# Side-chain changes in a minibinder against a Larkinella HEPN domain-containing protein

The target was a HEPN domain-containing protein from Larkinella, possibly a single domain of it: MKDAIRLRIKKAEENLAATKSNLEDEFFGVAVNRAYYAMFCATQALLLINGFHVKTHKGMHVKFGELYIQSNIFPKEMATLLTATEDLRIEADYDFDDAITHEEAAIGLQNATFFVDKIKEYLRSQDLLDD

The starting binder was a miniprotein of 79 residues: MDLGLVVVQATYYQLFRRAVRRSPGRSRETIEAVRRDLARVLRSRGISAEEAHRRYAEILRKYGFDEVVEEAEEFLRSL

Backbone model:
Amino acid sequence: MKDAIRLRIKKAEENLAATKSNLEDEFFGVAVNRAYYAMFCATQALLLINGFHVKTHKGMHVKFGELYIQSNIFPKEMATLLTATEDLRIEADYDFDDAITHEEAAIGLQNATFFVDKIKEYLRSQDLLDD
Amino acid sequence: MDLGLVVVQATYYQLFRRAVRRSPGRSRETIEAVRRDLARVLRSRGISAEEAHRRYAEILRKYGFDEVVEEAEEFLRSL
Repeated sequence: MKDAIRLRIKKAEENLAATKSNLEDEFFGVAVNRAYYAMFCATQALLLINGFHVKTHKGMHVKFGELYIQSNIFPKEMATLLTATEDLRIEADYDFDDAITHEEAAIGLQNATFFVDKIKEYLRSQDLLDD
Repeated sequence: MDLGLVVVQATYYQLFRRAVRRSPGRSRETIEAVRRDLARVLRSRGISAEEAHRRYAEILRKYGFDEVVEEAEEFLRSL
């Protein structure tokens, strides 16, 4: 379990690095996609504690909400960041007239960084992550 | 950066983007002016969540996006 958690967090961190790189290169849609995937990977790591291997975005939202928001382990604002970043990712995948802006991609990076950091903090508090 | 500030920023940018899509008749000049003013708030260092909320609301009301402010206030209050 601890090794699987560590591997998912490493993947989350790789996606955060990819977000920063794509933001610098002005690939704002790609940056937002990577930001969301970082959050998805971190949430998957968290749900491994509870024995869940979520493969869908809907399943992730339901289990994260049920196990971590309703329990008051994380405040509702954490679910807001996840949903807001998913919405940005959906916008980035479709060729709408209003392309993702630099500021929106920066918001995506901010959301993902904060979210992943809070999950890592929790995992450390449970002795499931050493860094 | 605290969770309150991150959420205020995420909420206002998302709701503004939705409002633009619902109002295709708004001029590009107006939309760009709003984005420019929002970006100044986003770049502010040491700003509190409460101050960011107030400044975003002022900008959006200035340009006639009062519905965005109402939606943001309702959503943030529900948290």

The site was largely helical. On the target, Pro75, Leu81, Ile107 and Phe114 offered nonpolar surface, while Asp87, Glu91, Asp98 and Glu104 formed an acidic region. The binder lay across both with its first helix, with further contacts from its second and fourth helices and its chain ends. All structures and all shifts in binding described here were computed, and none was checked by measurement.

## 1. Positions 13 and 14

The first variant had phenylalanine in place of the binder's Tyr13, which lay against target Glu103 and Ile107, and leucine in place of Gln14, which hydrogen-bonded to target Asp87. It was predicted to bind better and became the running best. Phe13 kept the same partners, while Leu14 rested on Ala84 and Asp87. Elsewhere, binder Arg21 gained a salt bridge to Asp98 and Arg35 lost one to Glu104. Better nonpolar packing may have helped, though neither change could be credited alone.

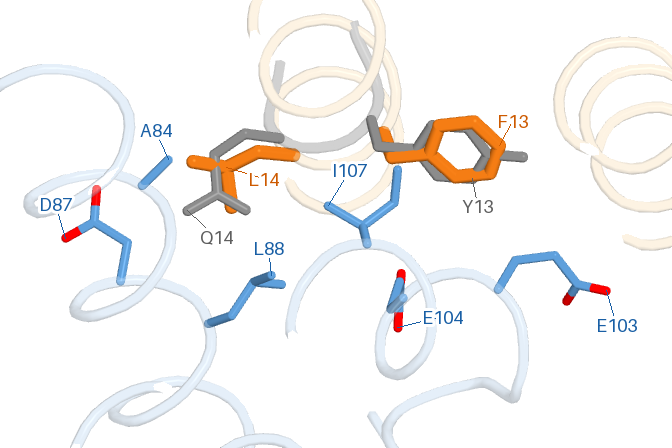
Phenylalanine in place of Tyr13 and leucine in place of Gln14, with old side chains gray, new ones orange and target residues, including Ala84, Asp87 and Ile107, blue. Only one of the repeated predictions is pictured each time, with dashes for its possible hydrogen bonds; some don't hold up in repeat predictions, and the text doesn't count them.

## 2. Position 1

Glutamine was put in place of the binder's Met1, which touched target Gln110 and Phe114. Predicted affinity was lower, and the change was dropped. Gln1 retained only Phe114, and binder Val6 lost contact with that ring. A polar amide probably covered this aromatic surface less well than methionine.

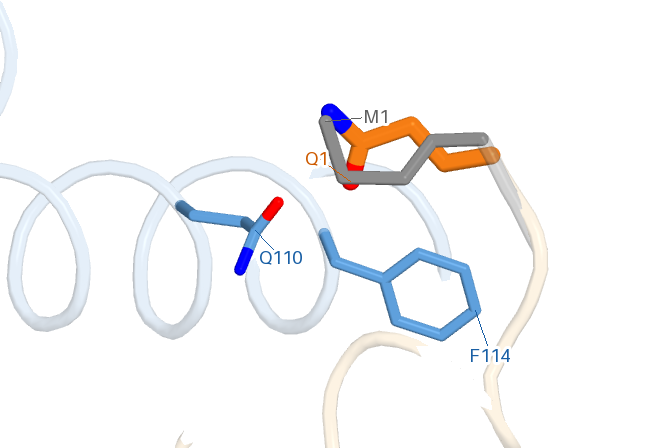
Glutamine in place of Met1, beside target Gln110 and Phe114.

## 3. Positions 17 and 39

This variant combined lysine in place of Arg17 with glycine in place of Ala39. The binder's arginine formed salt bridges with target Glu91 and Glu104 and hydrogen bonds to the backbone of Asp98 and Ala99; the alanine sat against Glu103. The pair was predicted to impair binding and was discarded. Lys17 kept the backbone bonds and the Glu104 bridge but lost the Glu91 bridge, while Gly39 scarcely reached Glu103. Lysine's smaller charged group or glycine's tendency to loosen a helix could have been responsible.

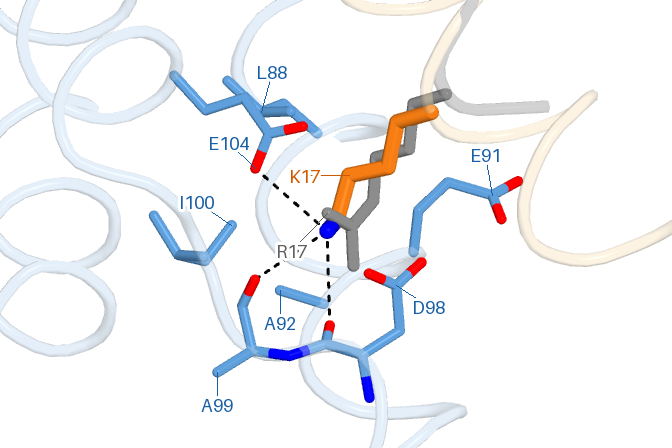
Lysine in place of Arg17, among target Glu91, Asp98, Ala99 and Glu104.

## 4. Position 43

The binder's Arg43 only grazed target Glu103. With phenylalanine in its place, predicted affinity was about the same, and arginine stayed. The ring settled against target His102 and Ala106, but added contact at this edge of the site apparently brought little.

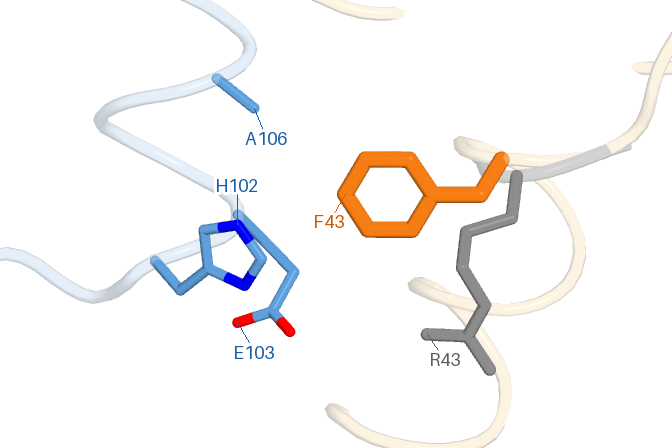
Phenylalanine in place of Arg43, near target His102, Glu103 and Ala106.

## 5. Positions 3 and 14

Arginine was introduced in place of Leu3, which nestled among target Pro75, Glu77, Leu81 and Phe114, together with methionine in place of Leu14, which touched Ala84 and Asp87. The variant ranked far worse and was rejected. Arg3 lost Pro75 and Leu81, whereas Met14 kept its neighbours and added Thr83. A charge in a largely nonpolar patch was a plausible cause, but the two changes were not separated.

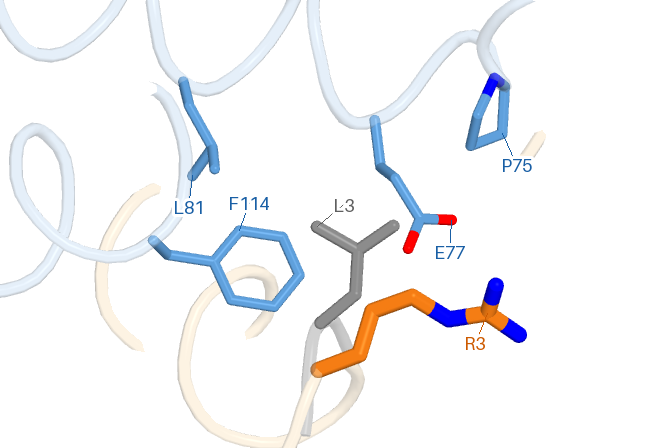
Arginine in place of Leu3, near target Pro75, Glu77, Leu81 and Phe114.

## 6. Position 10

The binder's Ala10 made only faint contact with target Ala84, Ile107 and Asn111. Serine in its place left predicted binding essentially unchanged and was not kept. Ser10 hydrogen-bonded to Asn111, while binder Val6 lost Gln110 and Phe114. The small hydroxyl seemed to fit, with gains and losses perhaps cancelling.

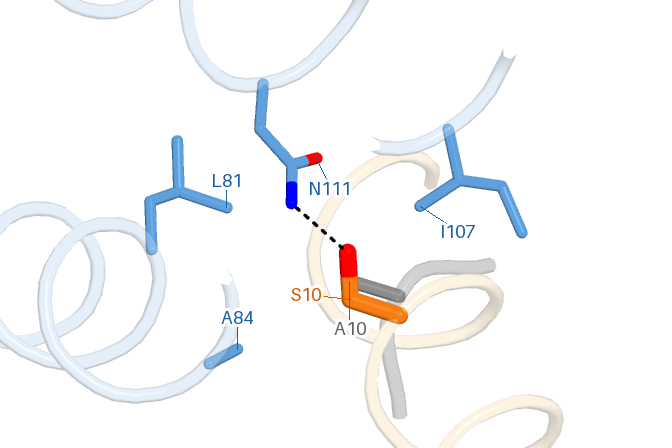
Serine in place of Ala10, facing target Ala84, Ile107 and Asn111.

## 7. Position 17

Alanine was tried in place of Arg17, the binder's link to target Glu91, Glu104 and the backbone of Asp98 and Ala99. It was predicted to bind far worse, so arginine remained. No reliable bound arrangement emerged. A methyl group can supply neither charge nor hydrogen bonds, which suggested that the arginine anchored the helix in the acidic region.

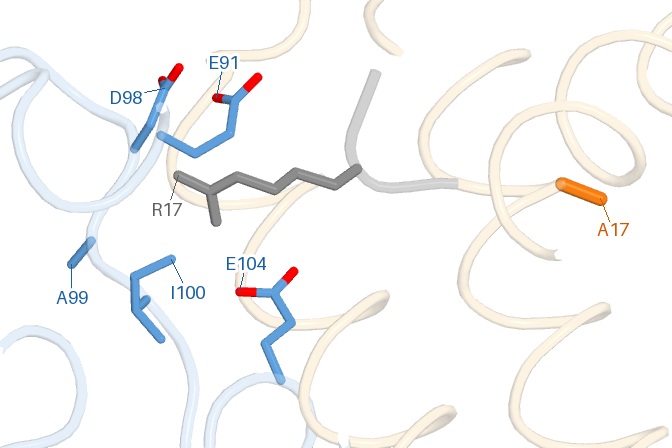
Alanine in place of Arg17, overlaid on the earlier design's pose, with target Glu91, Asp98, Ala99 and Glu104.

## 8. Position 18

The next variant had tryptophan in place of the binder's Arg18, which formed a salt bridge with target Asp87. This was predicted to improve binding, and it became the running best. The indole lay against Asp87. A broad ring covering the target's surface may have been worth more than the ion pair, since exposed salt bridges compete with water.

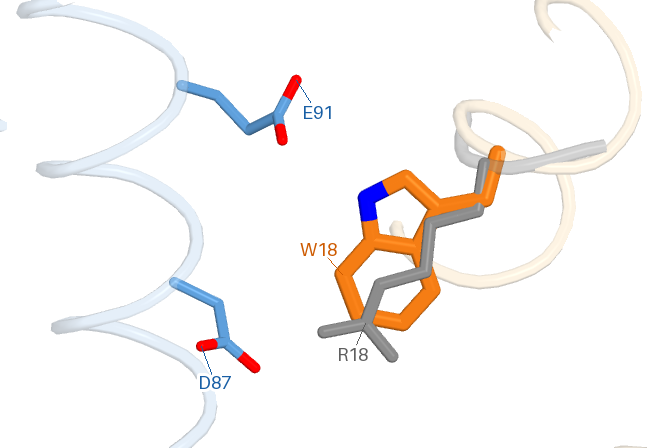
Tryptophan in place of Arg18, beside target Asp87 and Glu91.

## 9. Positions 1 and 3

Leucine in place of Met1, which here touched target Gln110, was paired with tyrosine in place of Leu3, which contacted Pro75, Glu77, Leu81 and Phe114. The variant ranked about level with the running best, and neither change was adopted. Leu1 reached both Gln110 and Phe114; Tyr3 gave up Leu81 but added Met78 and Lys118. This end of the binder appeared to tolerate other large, uncharged side chains, at least in combination.

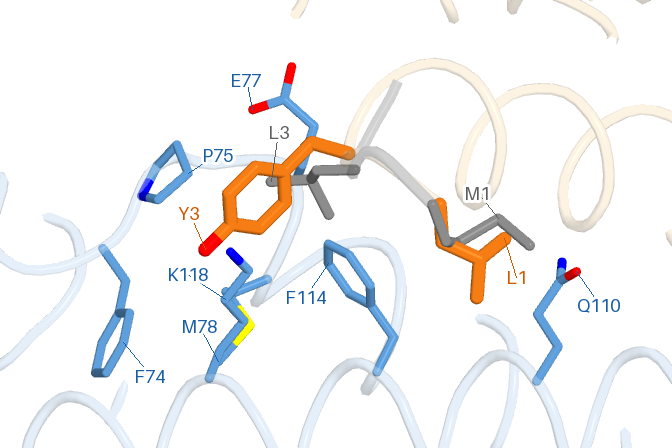
Tyrosine in place of Leu3 and leucine in place of Met1, near target Pro75, Met78, Gln110 and Phe114.

## 10. Position 79

Tryptophan was put in place of the binder's terminal Leu79, which leaned on target Glu77 and hydrogen-bonded through its backbone to Lys76. Predicted affinity was lower, and leucine was retained. Trp79 still touched Glu77, but the backbone bond disappeared, possibly because the bulkier ring shifted the chain end.

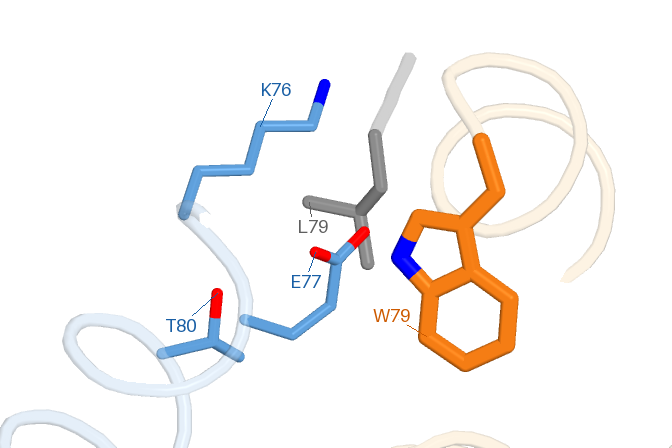
Tryptophan in place of Leu79, near target Lys76, Glu77 and Thr80.

## 11. Position 14

The binder's Leu14 now contacted target Ala84, Asp87 and Leu88. Aspartate in its place was predicted to impair binding severely and was discarded. The complex could not be modelled with confidence. The change probably removed nonpolar packing while bringing a negative charge close to Asp87.

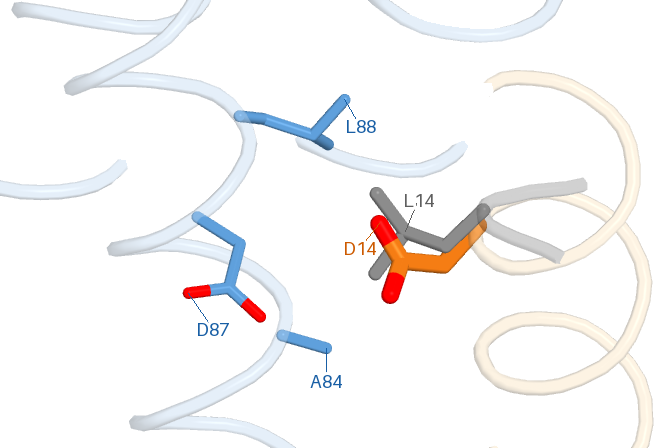
Aspartate in place of Leu14, with target Ala84, Asp87 and Leu88.

## 12. Position 10

Glutamate was tried in place of Ala10, which lightly brushed target Ala84, Ile107 and Asn111. The variant ranked far worse and was set aside. It had no dependable binding geometry. Since serine had been tolerated, the likely difficulty was burying a longer, charged side chain in a narrow space. Alanine's sparse contacts had evidently not meant that any residue would fit.

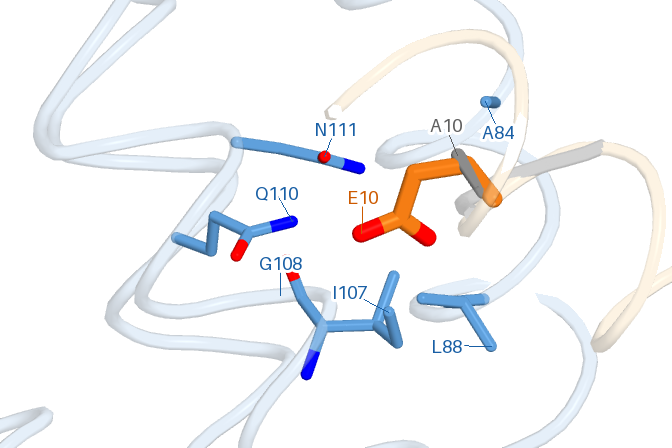
Glutamate in place of Ala10, overlaid on the earlier design's pose, with target Ala84, Leu88, Ile107 and Asn111.

## 13. Position 18

Phenylalanine in place of the binder's Trp18, which rested on target Asp87, made little difference to predicted affinity, and tryptophan stayed. Phe18 lay against Glu91 instead. The similar standing of the two rings suggested that aromatic bulk mattered more than the exact partner.

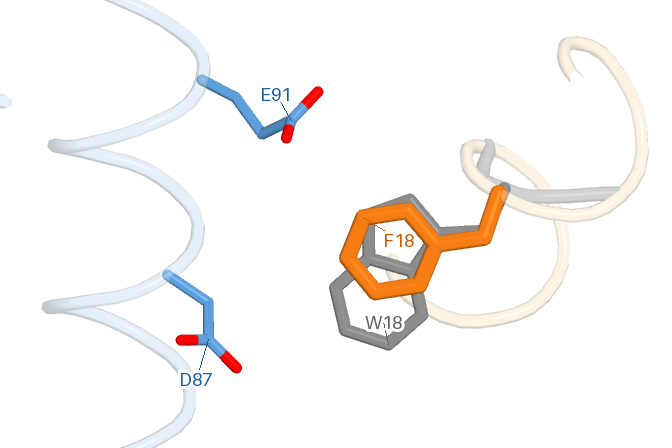
Phenylalanine in place of Trp18, beside target Asp87 and Glu91.

## 14. Position 7

This variant had histidine in place of the binder's Val7, which sat against target Glu77 and Leu81. It was predicted to bind much worse and was not carried forward. Its placement on the target was uncertain. The larger, more polar ring may not have fitted where compact valine had.

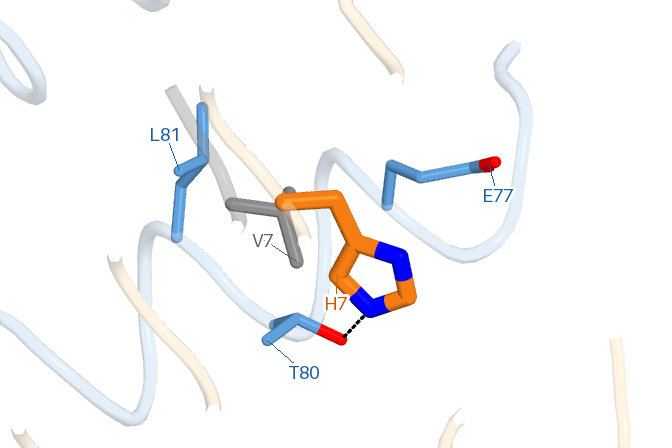
Histidine in place of Val7, with target Glu77, Thr80 and Leu81.

## 15. Position 6

Proline was introduced in place of the binder's Val6, which was surrounded by target Leu81, Gln110, Asn111 and Phe114. Predicted affinity fell sharply, so valine stayed. Pro6 made only marginal contact with Leu81 and Asn111, and binder Met1, Leu3 and Arg17 also lost packing. Proline lacks a backbone amide hydrogen and may have distorted the helix as well as underfilling the pocket.

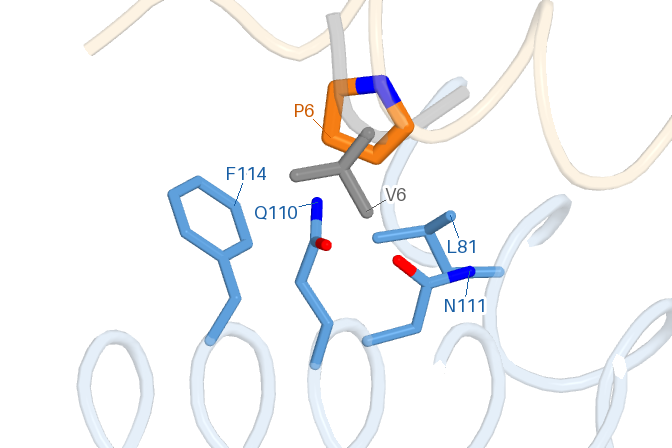
Proline in place of Val6, among target Leu81, Gln110, Asn111 and Phe114.

## 16. Positions 6 and 17

Threonine in place of Val6, in the target's pocket between Leu81 and Phe114, was combined with methionine in place of Arg17, which bridged Glu91, Asp98 and Glu104. The variant ranked far worse and was abandoned. No convincing complex was obtained. Losing the positive charge could have sufficed, as the alanine variant suggested, but a hydroxyl in the pocket may also have contributed.

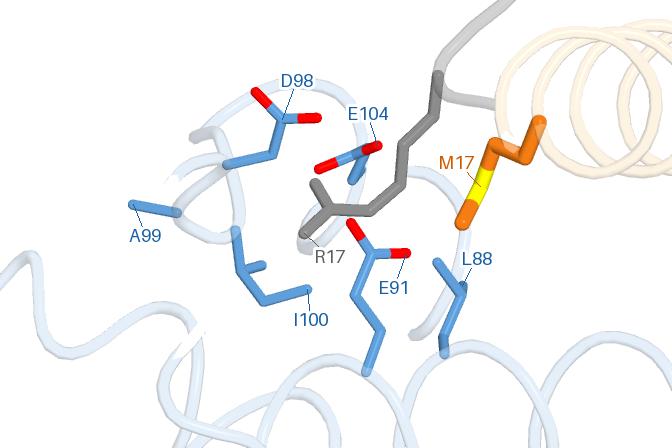
Methionine in place of Arg17, with target Glu91, Asp98 and Glu104.

## 17. Positions 35 and 75

Leucine was put in place of the binder's Arg35, which touched target Thr101, and tyrosine in place of Phe75, which touched Thr80. Together they were predicted to impair binding greatly, and both were dropped. Leu35 hardly reached Thr101, while Tyr75 added a hydrogen bond to Thr80. Binder Arg17 and Arg21 lost their bridges to Asp98, and Leu14 lost Leu88. These indirect losses may have mattered, but could not be assigned to either change.

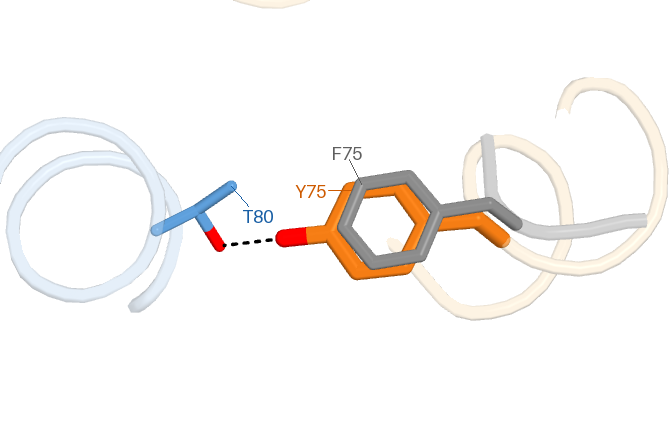
Tyrosine in place of Phe75, beside target Thr80.

## 18. Position 6

Leucine was tried in place of Val6, the binder's contact with target Leu81, Gln110, Asn111 and Phe114. Predicted affinity was higher, making this the running best. Leu6 kept all of these except Asn111, and binder Gln9 came to rest on Ile107, although Met1, Val7 and Leu79 each lost some packing. The contacts alone did not explain the gain; leucine may have filled the pocket better, and it favors helices more than valine does.

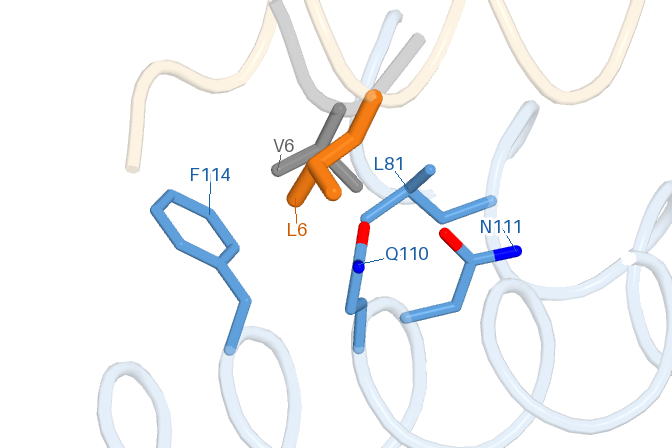
Leucine in place of Val6, among target Leu81, Gln110, Asn111 and Phe114.

## 19. Position 6

The binder's Leu6 pressed against target Leu81, Gln110 and Phe114. With threonine in its place, the variant was predicted to bind far worse, and leucine was kept. Thr6 barely met Leu81 and Asn111, and binder Gln9 lost Ile107. A short, polar side chain apparently left the nonpolar pocket poorly filled.

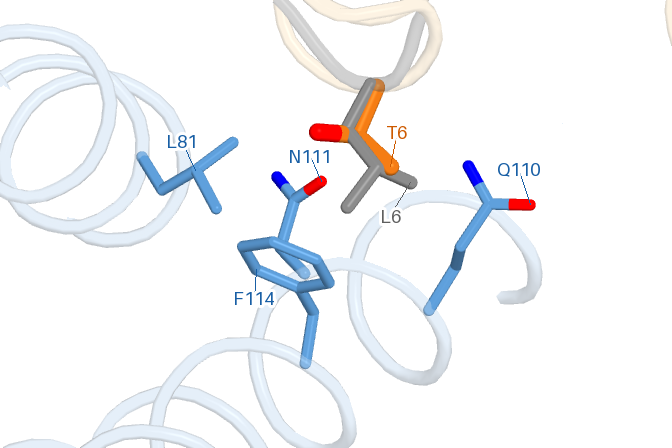
Threonine in place of Leu6, among target Leu81, Gln110, Asn111 and Phe114.

## The resulting design and the target's preferences

The best design overall was variant 18: MDLGLLVVQATYFLLFRWAVRRSPGRSRETIEAVRRDLARVLRSRGISAEEAHRRYAEILRKYGFDEVVEEAEEFLRSL

It carried leucine in place of Val6, phenylalanine in place of Tyr13, leucine in place of Gln14 and tryptophan in place of Arg18. It was predicted to bind far better than the starting design, with a confidently modelled interface.

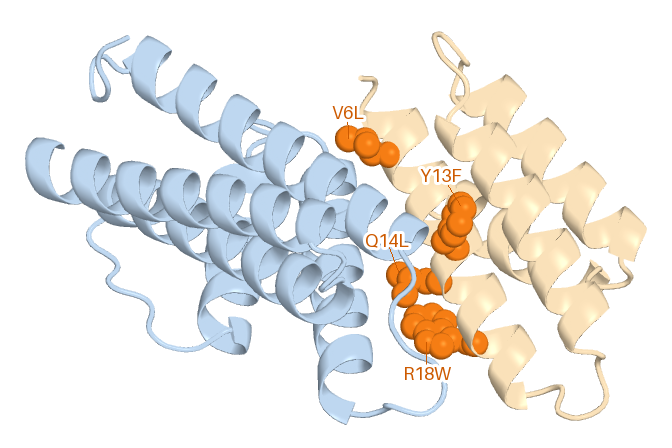
The whole final complex, with the target pale blue, the binder pale orange and the side chains that differ from the start as orange spheres.

The predictions favored a first helix that was nonpolar toward the target's Leu81 and Phe114 and positively charged toward its acidic region. On the binder, that meant leucine at position 6, compact valine at 7, a large uncharged residue at 3 and a small one, alanine or serine, at 10. Further along, they favored leucine at 14 against target Ala84 and Leu88, and an aromatic ring at 18 near Asp87 and Glu91. Phe13, against Ile107, was supported only in combination with Leu14. Arg17 appeared to be the main polar anchor, engaging Glu91, Asp98 and Glu104, with Arg21 alongside it.

The predictions argued against removing the charge at binder position 17, or introducing acidic side chains at 10 or 14, proline or threonine at 6, or histidine at 7. Glutamine at 1 and tryptophan at 79 were also disfavored, though less strongly. Extra contacts at the rim offered little, and the favored pattern was close nonpolar packing along the first helix with its arginine anchor intact.